# Fitting a nanobody to a Rieske domain protein

How can a binder cover exposed aromatic rings while also satisfying the charges and backbone groups beside them? That is the problem posed by this site on a Rieske domain-containing protein from the Terrabacteria group, where tryptophans and prolines lie close to acidic side chains. Every structure and binding effect described here comes from prediction rather than measurement.

Target sequence: MDHAARGAGGRTWGRGGRTRGRSGGEVNPRKGVWTDVGALADFDEGRGKLVHAGAVSAFVFRRGEAVSAVSAICSHLPCELWWDGEQSLLACPCHPVWFTPEGKPKSKYPMPSLNEVKARTTADERVEVLGT

Starting nanobody: QVQLVESGGGLVQAGASLRLSCAASGSALSASLYILGWYRQAPGKQRELVAAIFSVGGATNYADSVKGRFTISRDRAKNMVYLQMNSLKPEDTAVYYCNFALFGGGEVKHSWGQGTQVTVSS

Folding the sequences together gives this model.
């Protein structure tokens, strides 16, 4: 049910300008705020990059021109994760747990996956993350 | 900085045991958050984590391929890290590296020893 990004790049209605009929600037408060977190060129494949979008901390992963993201906050307790390039995993400094780029835990104890964070690339080759 | 020196490798038959040792020294051991561990690299393969022990609480983690056979331990007073390897298999053949992983700057920074060869013949 998080298909809110469908058609995001095609939101012009019948005019070449952005002044016609569009409710520009209004955002449903419950849907969050798309936040520019950098140029796509600054996101390397094969590693995660920590970004902040308001109160949301997320790791962004790049694959070609596509991006994905997960919460950067450990699902057990609120510790910010770190990228561990030797394992290609997110490492928790507070608990003996690692997470995959998809947010799946690698721990001897059961624990929740990291929440997905919506991320996208724009036509201007920017990375945006859905924050608060 | 940290220096890591491994020892204890060798050639053994399948089913045998070995104990690897790592002497750690340096100012980075005064940090509060780090992981000491063992990685291994077989010819033509990527280096992989084998076992880790966390500075806080001493919790451990193991690769699935070695669970129940290998045990990591640490002597904090002597700054030694050990890997007890039991029921060795030919697929355990690799260069084993002691590793120090320091949390800082948004990424984990790894320091490595020179490695010790473990060869398990069938």
């Amino acid at each position: 049910m998080d298909h809110a990004a469908r058609g995001a790049g095609g939101r012009t209605w019948g005019r070449g300008g952005r002044t016609r009929g569009r409710s520009g600037g209004e955002v449903n408060p419950r849907k969050g705020v798309w936040t520019d977190v950098g140029a796509l060129a600054d996101f390397d494949e094969g590693r995660g990059k920590l970004v902040h979008a308001g109160a949301v901390s997320a790791f962004v992963f790049r694959r070609g021109e596509a991006v994905s993201a997960v919460s950067a906050i450990c699902s057990h307790l609120p510790c910010e994760l770190w990228w561990d390039g030797e394992q290609s995993l997110l490492a928790c400094p507070c608990h003996p747990v690692w997470f995959t780029p998809e947010g799946k835990p690698k721990s001897k104890y059961p624990m929740p996956s990291l929440n997905e964070v919506k991320a996208r690339t724009t036509a201007d080759e920017r990375v945006e993350v859905l924050g608060t | 900085q940290v220096q890591l020196v491994e020892s204890g490798g060798g050639l053994v038959q399948a089913g045998a045991s070995l104990r690897l040792s790592c002497a750690a020294s340096g100012s980075a051991l005064s940090a509060s958050l780090y992981i000491l561990g063992w990685y291994r690299q077989a010819p033509g393969k990527q280096r992989e984590l084998v076992a880790a022990i966390f500075s806080v609480g001493g919790a451990t983690n193991y690769a699935d391929s070695v669970k129940g056979r290998f045990t990591i331990s640490r002597d904090r007073a002597k700054n030694m890290v050990y890997l007890q390897m039991n029921s060795l298999k030919p697929e355990d053949t690799a260069v084993y590296y002691c590793n120090f992983a320091l949390f800082g700057g948004g990424e984990v920074k790894h320091s490595w020893g020179q490695g010790t060869q473990v060869t398990v013949s069938s």

Numbering runs sequentially along each chain, not by an antibody scheme. Each round is compared with the parent sequence, the best design so far.

## Round 1: F103G

What does F103G, in CDR3, do to predicted binding? It enhances it.

The binder's Phe103 lies against target Trp82, Ala91, Cys92 and Pro93, whereas glycine only grazes Trp82. In exchange, binder Leu33 reaches Trp82 and Cys94, and binder Val108 also meets Trp82. The ring may have been keeping these side chains away. F103G joins the parent sequence.

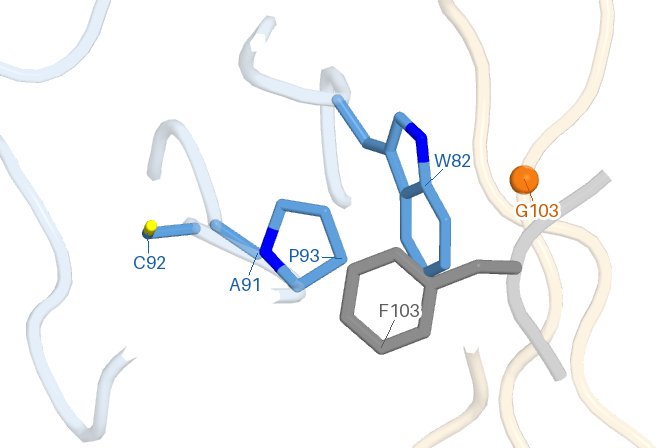
F103G, with the old side chain in gray, the new residue in orange, and target Trp82, Ala91, Cys92 and Pro93 in blue. Throughout, dashed lines are the polar contacts of just the one model drawn; the text counts only contacts that most of the models share.

## Round 2: G103Y

Is the G103Y variant expected to bind less or more avidly than the parent sequence? Far less avidly.

Tyrosine recovers the old phenylalanine contacts and adds a hydrogen bond to the backbone of target Cys92. However, binder Leu33 loses Trp82, Pro93 and Cys94, suggesting that a ring here displaces more useful packing. Gly103 stays.

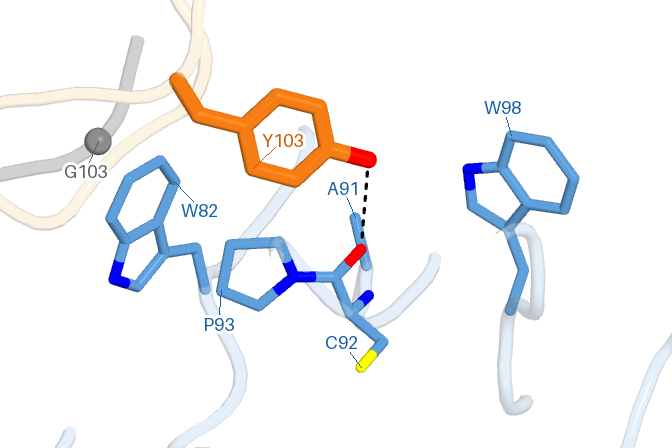
G103Y beside target Trp82, Ala91, Cys92, Pro93 and Trp98.

## Round 3: H110N

True or false: H110N strengthens predicted binding? False; binding gets weaker.

His110 in CDR3 hydrogen-bonds to target Asp84 and rests against both Asp84 and Glu86. Asparagine hardly reaches either. It can donate hydrogen bonds too, but probably lacks the reach and flat surface of the histidine, which is kept.

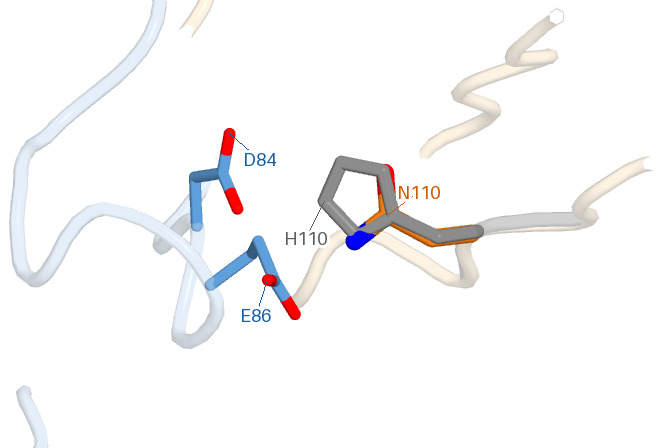
H110N with target Asp84 and Glu86.

## Round 4: L102M

What is the modelled consequence of L102M? Binding is essentially unaltered.

At this CDR3 position, leucine and methionine both merely brush target Trp82, so exchanging one hydrophobic chain for another changes little. The parent sequence stands.

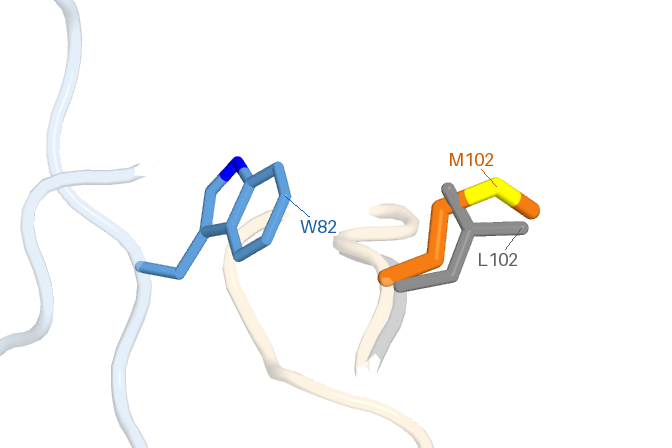
L102M near target Trp82.

## Round 5: A59I

Should A59I make the nanobody bind less or more avidly? The prediction is about equally.

Alanine in CDR2 already touches target Pro96, and the larger isoleucine finds no further partner. Elsewhere, binder Lys67 comes near the like charge of target Lys108. The substitution is not retained.

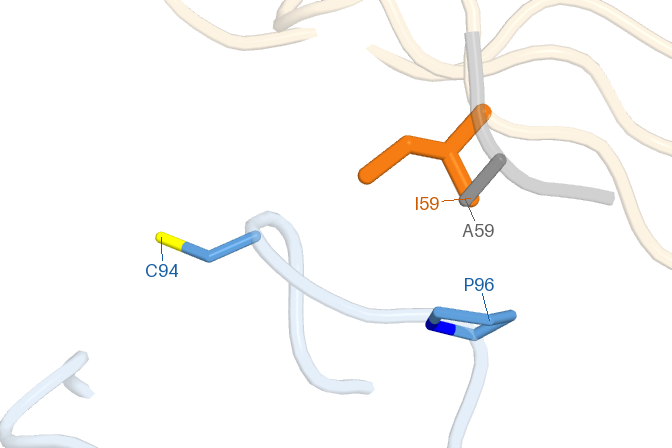
A59I with target Cys94 and Pro96.

## Round 6: L33M and F54E

True or false: L33M and F54E together improve computed binding? False; it becomes much weaker.

In CDR1, Leu33 contacts target Trp82, Pro93 and Cys94, while methionine keeps only Pro93. In CDR2, Phe54 covers target Pro93, His95, Pro96 and Trp98, while glutamate keeps only Pro96. A carboxylate is a poor chemical match for these rings, but both positions lose packing, so the blame cannot be divided. Both substitutions are dropped.

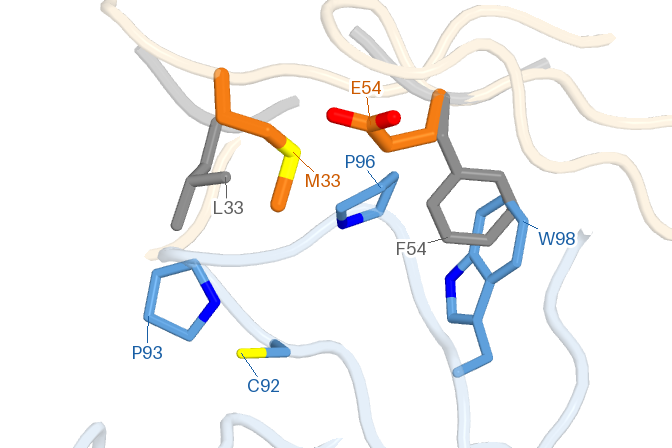
F54E and L33M with target Cys92, Pro93, Pro96 and Trp98, the old binder laid onto the new pose.

## Round 7: E107I and V108Y

What do E107I and V108Y, both in CDR3, mean for predicted binding? They reduce it.

Glu107 forms a salt bridge with target Arg47 and leans on Trp83; isoleucine loses the bridge and only skims Trp82 and Trp83. Tyr108 keeps valine's backbone hydrogen bond to Trp83 and adds one to the backbone of target Ala91.

The pose also shifts. Binder Ile35 gains Trp98, for example, while binder Leu33 loses Trp82 and Phe54 loses Pro93. The missing charge, the added bulk or both could be responsible, and neither substitution is kept.

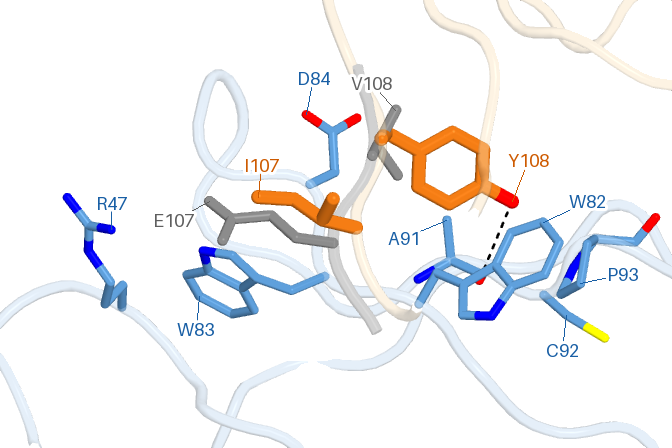
V108Y and E107I among target Arg47, Trp82, Trp83, Asp84, Ala91, Cys92 and Pro93.

## Round 8: I53W

Does the model have the I53W variant binding less or more avidly? More avidly.

Neither residue at this CDR2 position makes lasting contact with the target, so direct packing does not explain the gain. Binder Ile35 now meets target Trp82, which may reflect a small rearrangement within the nanobody. I53W is carried forward.

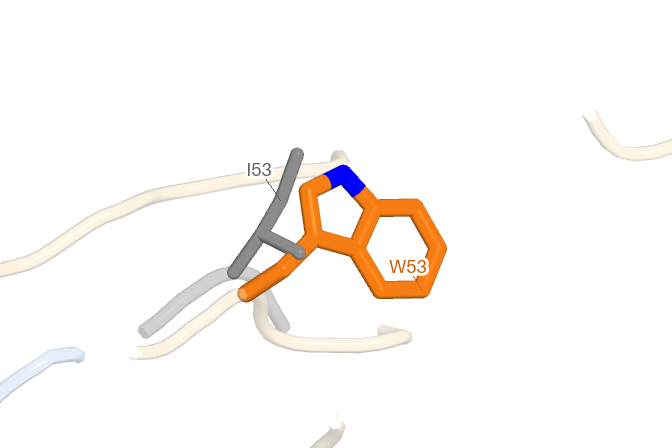
I53W, with no target residue close enough to be drawn.

## Round 9: A59I

True or false: with Trp53 in place, A59I strengthens predicted binding? False; binding is essentially unchanged.

Isoleucine again sits on target Pro96, as alanine does. Binder Leu33 lets go of Cys94, Ala52 leaves Trp98, and Asn61 loses its hydrogen bond to the Pro96 backbone, all without evident net cost. Ala59 remains.

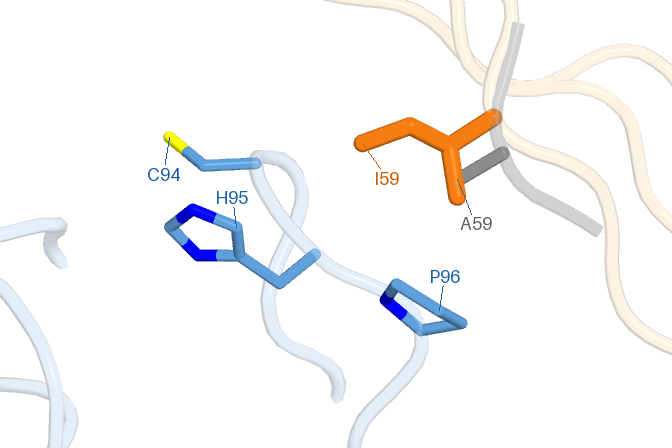
A59I with target Cys94, His95 and Pro96.

## Round 10: L33I

How does L33I affect expected binding? It reduces it sharply.

The binder's leucine nestles against target Trp82, Pro93 and Cys94, but the isoleucine variant cannot be placed reliably, leaving no new contacts to interpret. Isoleucine is the same size and branches nearer the backbone, so shape may matter as much as hydrophobicity here. Leu33 stays.

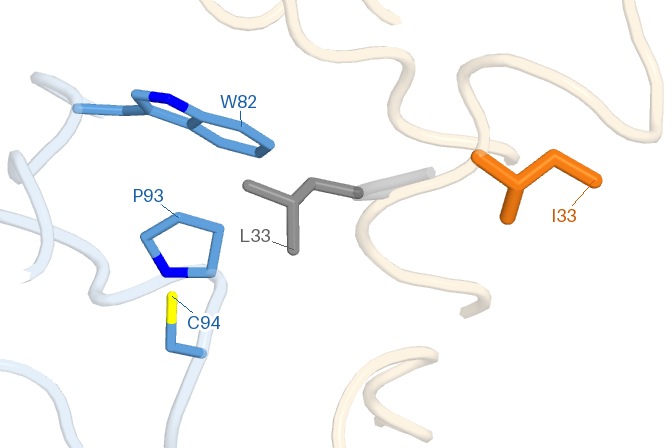
L33I with target Trp82, Pro93 and Cys94, the variant laid onto the earlier design's pose.

## Round 11: G103F

Is G103F predicted to make the current parent sequence bind less or more avidly? Much less avidly.

The restored ring again covers target Trp82, Ala91, Cys92 and Pro93. Binder Leu33 loses Trp82 and Cys94, and binder Ile35 loses Trp82. As with tyrosine, good local packing seems to come at the expense of CDR1, and glycine is retained.

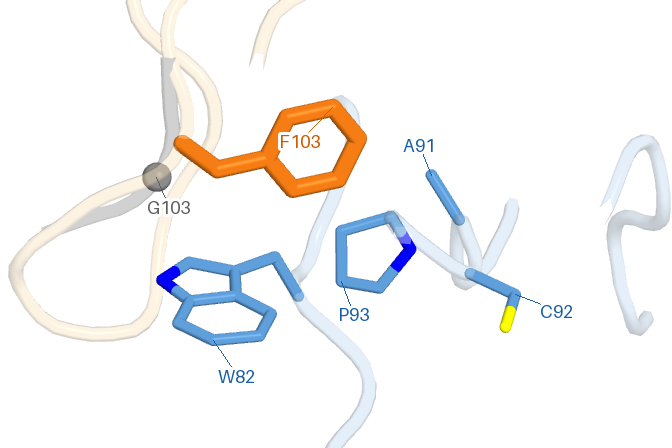
G103F against target Trp82, Ala91, Cys92 and Pro93.

## Round 12: Y34F

True or false: Y34F tightens modelled binding? False; it stays about the same.

Either ring at this CDR1 position makes only glancing contact with target Trp82, so the hydroxyl appears to contribute little. The parent sequence keeps tyrosine.

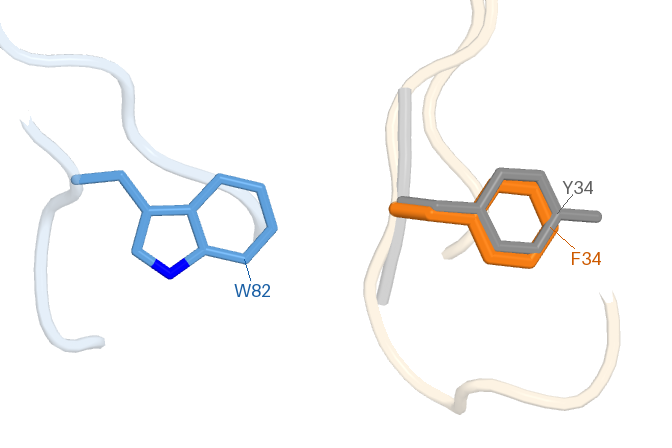
Y34F near target Trp82.

## Round 13: F54M and H110Y

What follows for predicted binding from F54M combined with H110Y? A large reduction.

In the parent sequence, Phe54 spans target Pro93, His95, Pro96 and Trp98, while His110 bonds to Asp84 and touches Glu86. The variant has no dependable modelled arrangement on the target. Losing either interaction could matter, and the effects cannot be separated. Neither substitution goes forward.

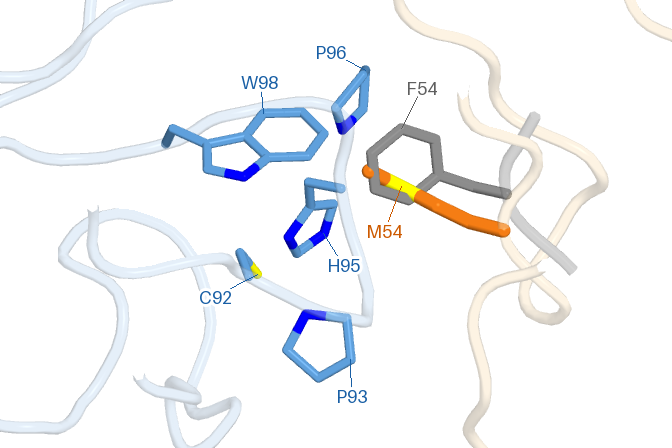
F54M with target Cys92, Pro93, His95, Pro96 and Trp98.

## Round 14: G105S

Would the G105S variant bind less or more avidly? About equally, by the prediction.

Gly105 in CDR3 only just reaches target Leu50, and serine has no consistent partner. This position seems peripheral, and the parent sequence is unchanged.

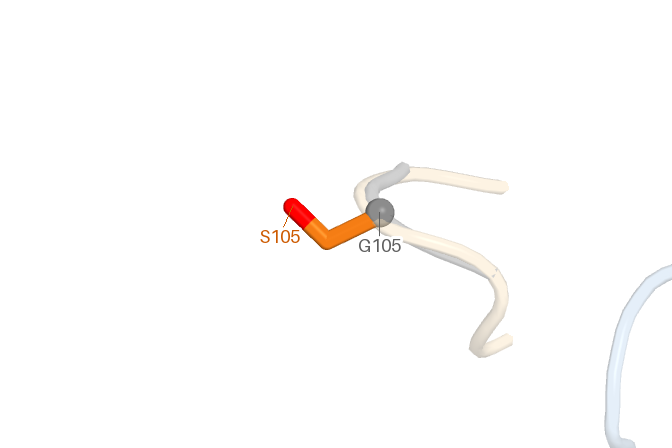
G105S, with no target residue near enough to be drawn.

## Round 15: V108R

True or false: V108R strengthens computed binding? False; binding gets far weaker.

Arginine keeps the backbone hydrogen bond to target Trp83 and forms a salt bridge with Asp84, while binder Asp64 gains another with target Lys108. Yet valine's packing on Trp83 disappears, binder Ile35 loses Trp82, Leu33 loses Cys94, and Tyr39 loses Glu86. The long side chain probably disturbs a close fit that the new charge pairs cannot replace. Val108 stays.

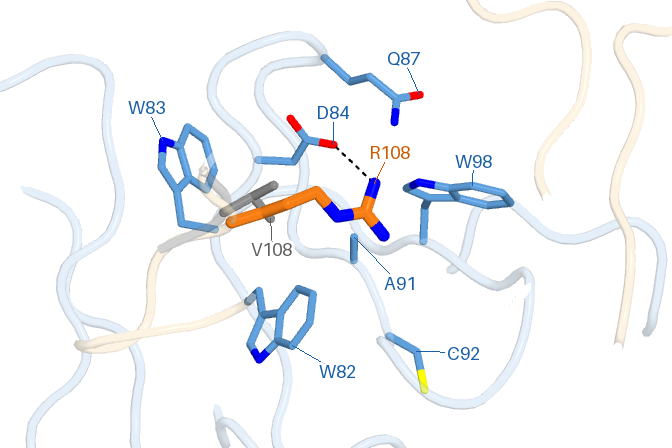
V108R among target Trp82, Trp83, Asp84, Gln87, Ala91, Cys92 and Trp98.

## Round 16: A101G and L102M

What is the predicted effect of A101G together with L102M? Enhanced binding.

Both CDR3 positions have marginal contact with target Trp82 before and after, and binder Leu33 loses Cys94, so the contacts do not explain the improvement. L102M alone made little difference in an earlier parent sequence. Glycine may let the loop settle differently, but it is never tested alone, so the credit belongs to the pair. Both are kept.

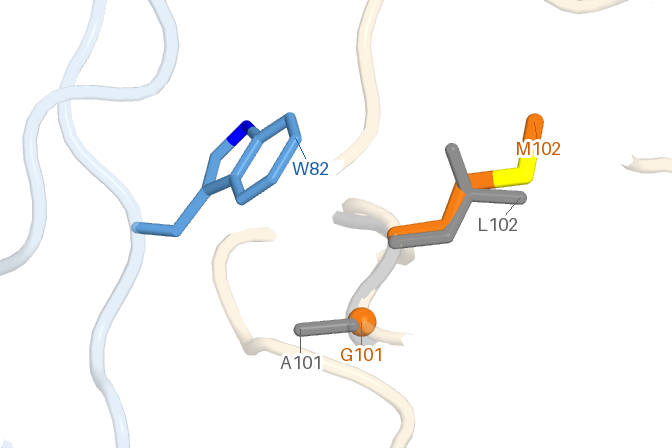
A101G and L102M near target Trp82.

## What this target wants

The best design carries I53W, A101G, L102M and F103G. It is predicted to bind far better than the starting nanobody, with a confidently modelled interface.

Final sequence: QVQLVESGGGLVQAGASLRLSCAASGSALSASLYILGWYRQAPGKQRELVAAWFSVGGATNYADSVKGRFTISRDRAKNMVYLQMNSLKPEDTAVYYCNFGMGGGGEVKHSWGQGTQVTVSS

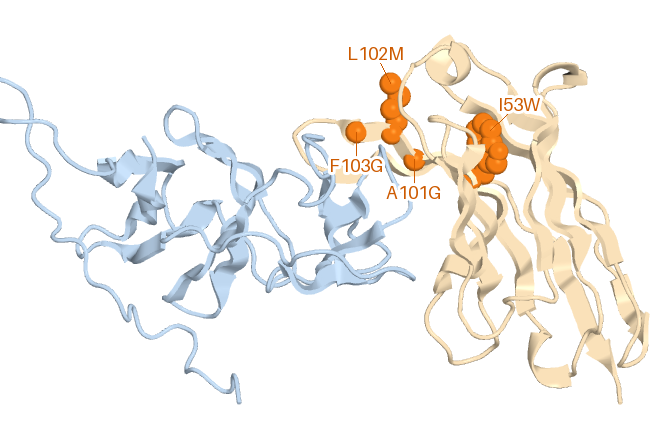
The whole final complex, with the target in pale blue, the binder in pale orange, and side chains that differ from the start as orange spheres.

The predictions favor aliphatic packing around target Trp82, supplied by binder Leu33, Ile35 and Val108, with glycine at 103 apparently leaving room for it. On the neighboring patch, they favor keeping binder Phe54 over target His95, Pro96 and Trp98, although its replacements are tested only in pairs. Binder Leu49, Ala52, Ala59 and Asn61 complete that patch.

The modelled polar contacts are also worth preserving. Binder Gly106 and Val108 pair with the backbone of target Trp83, and binder Glu107 bridges to target Arg47. Binder His110 hydrogen-bonds to target Asp84, while the nanobody's own Arg47 bridges to target Glu86, which binder Tyr39 and Trp112 also contact.

Tryptophan at 53 and the Gly101–Met102 pair are favored for reasons that may be indirect, while the changes tried at 34, 59 and 105 make little difference. The predictions argue against an aromatic ring at 103, isoleucine at 33, arginine at 108 and asparagine at 110. Above all, they discourage adding a hydrogen bond or salt bridge at the cost of the packing around target Trp82.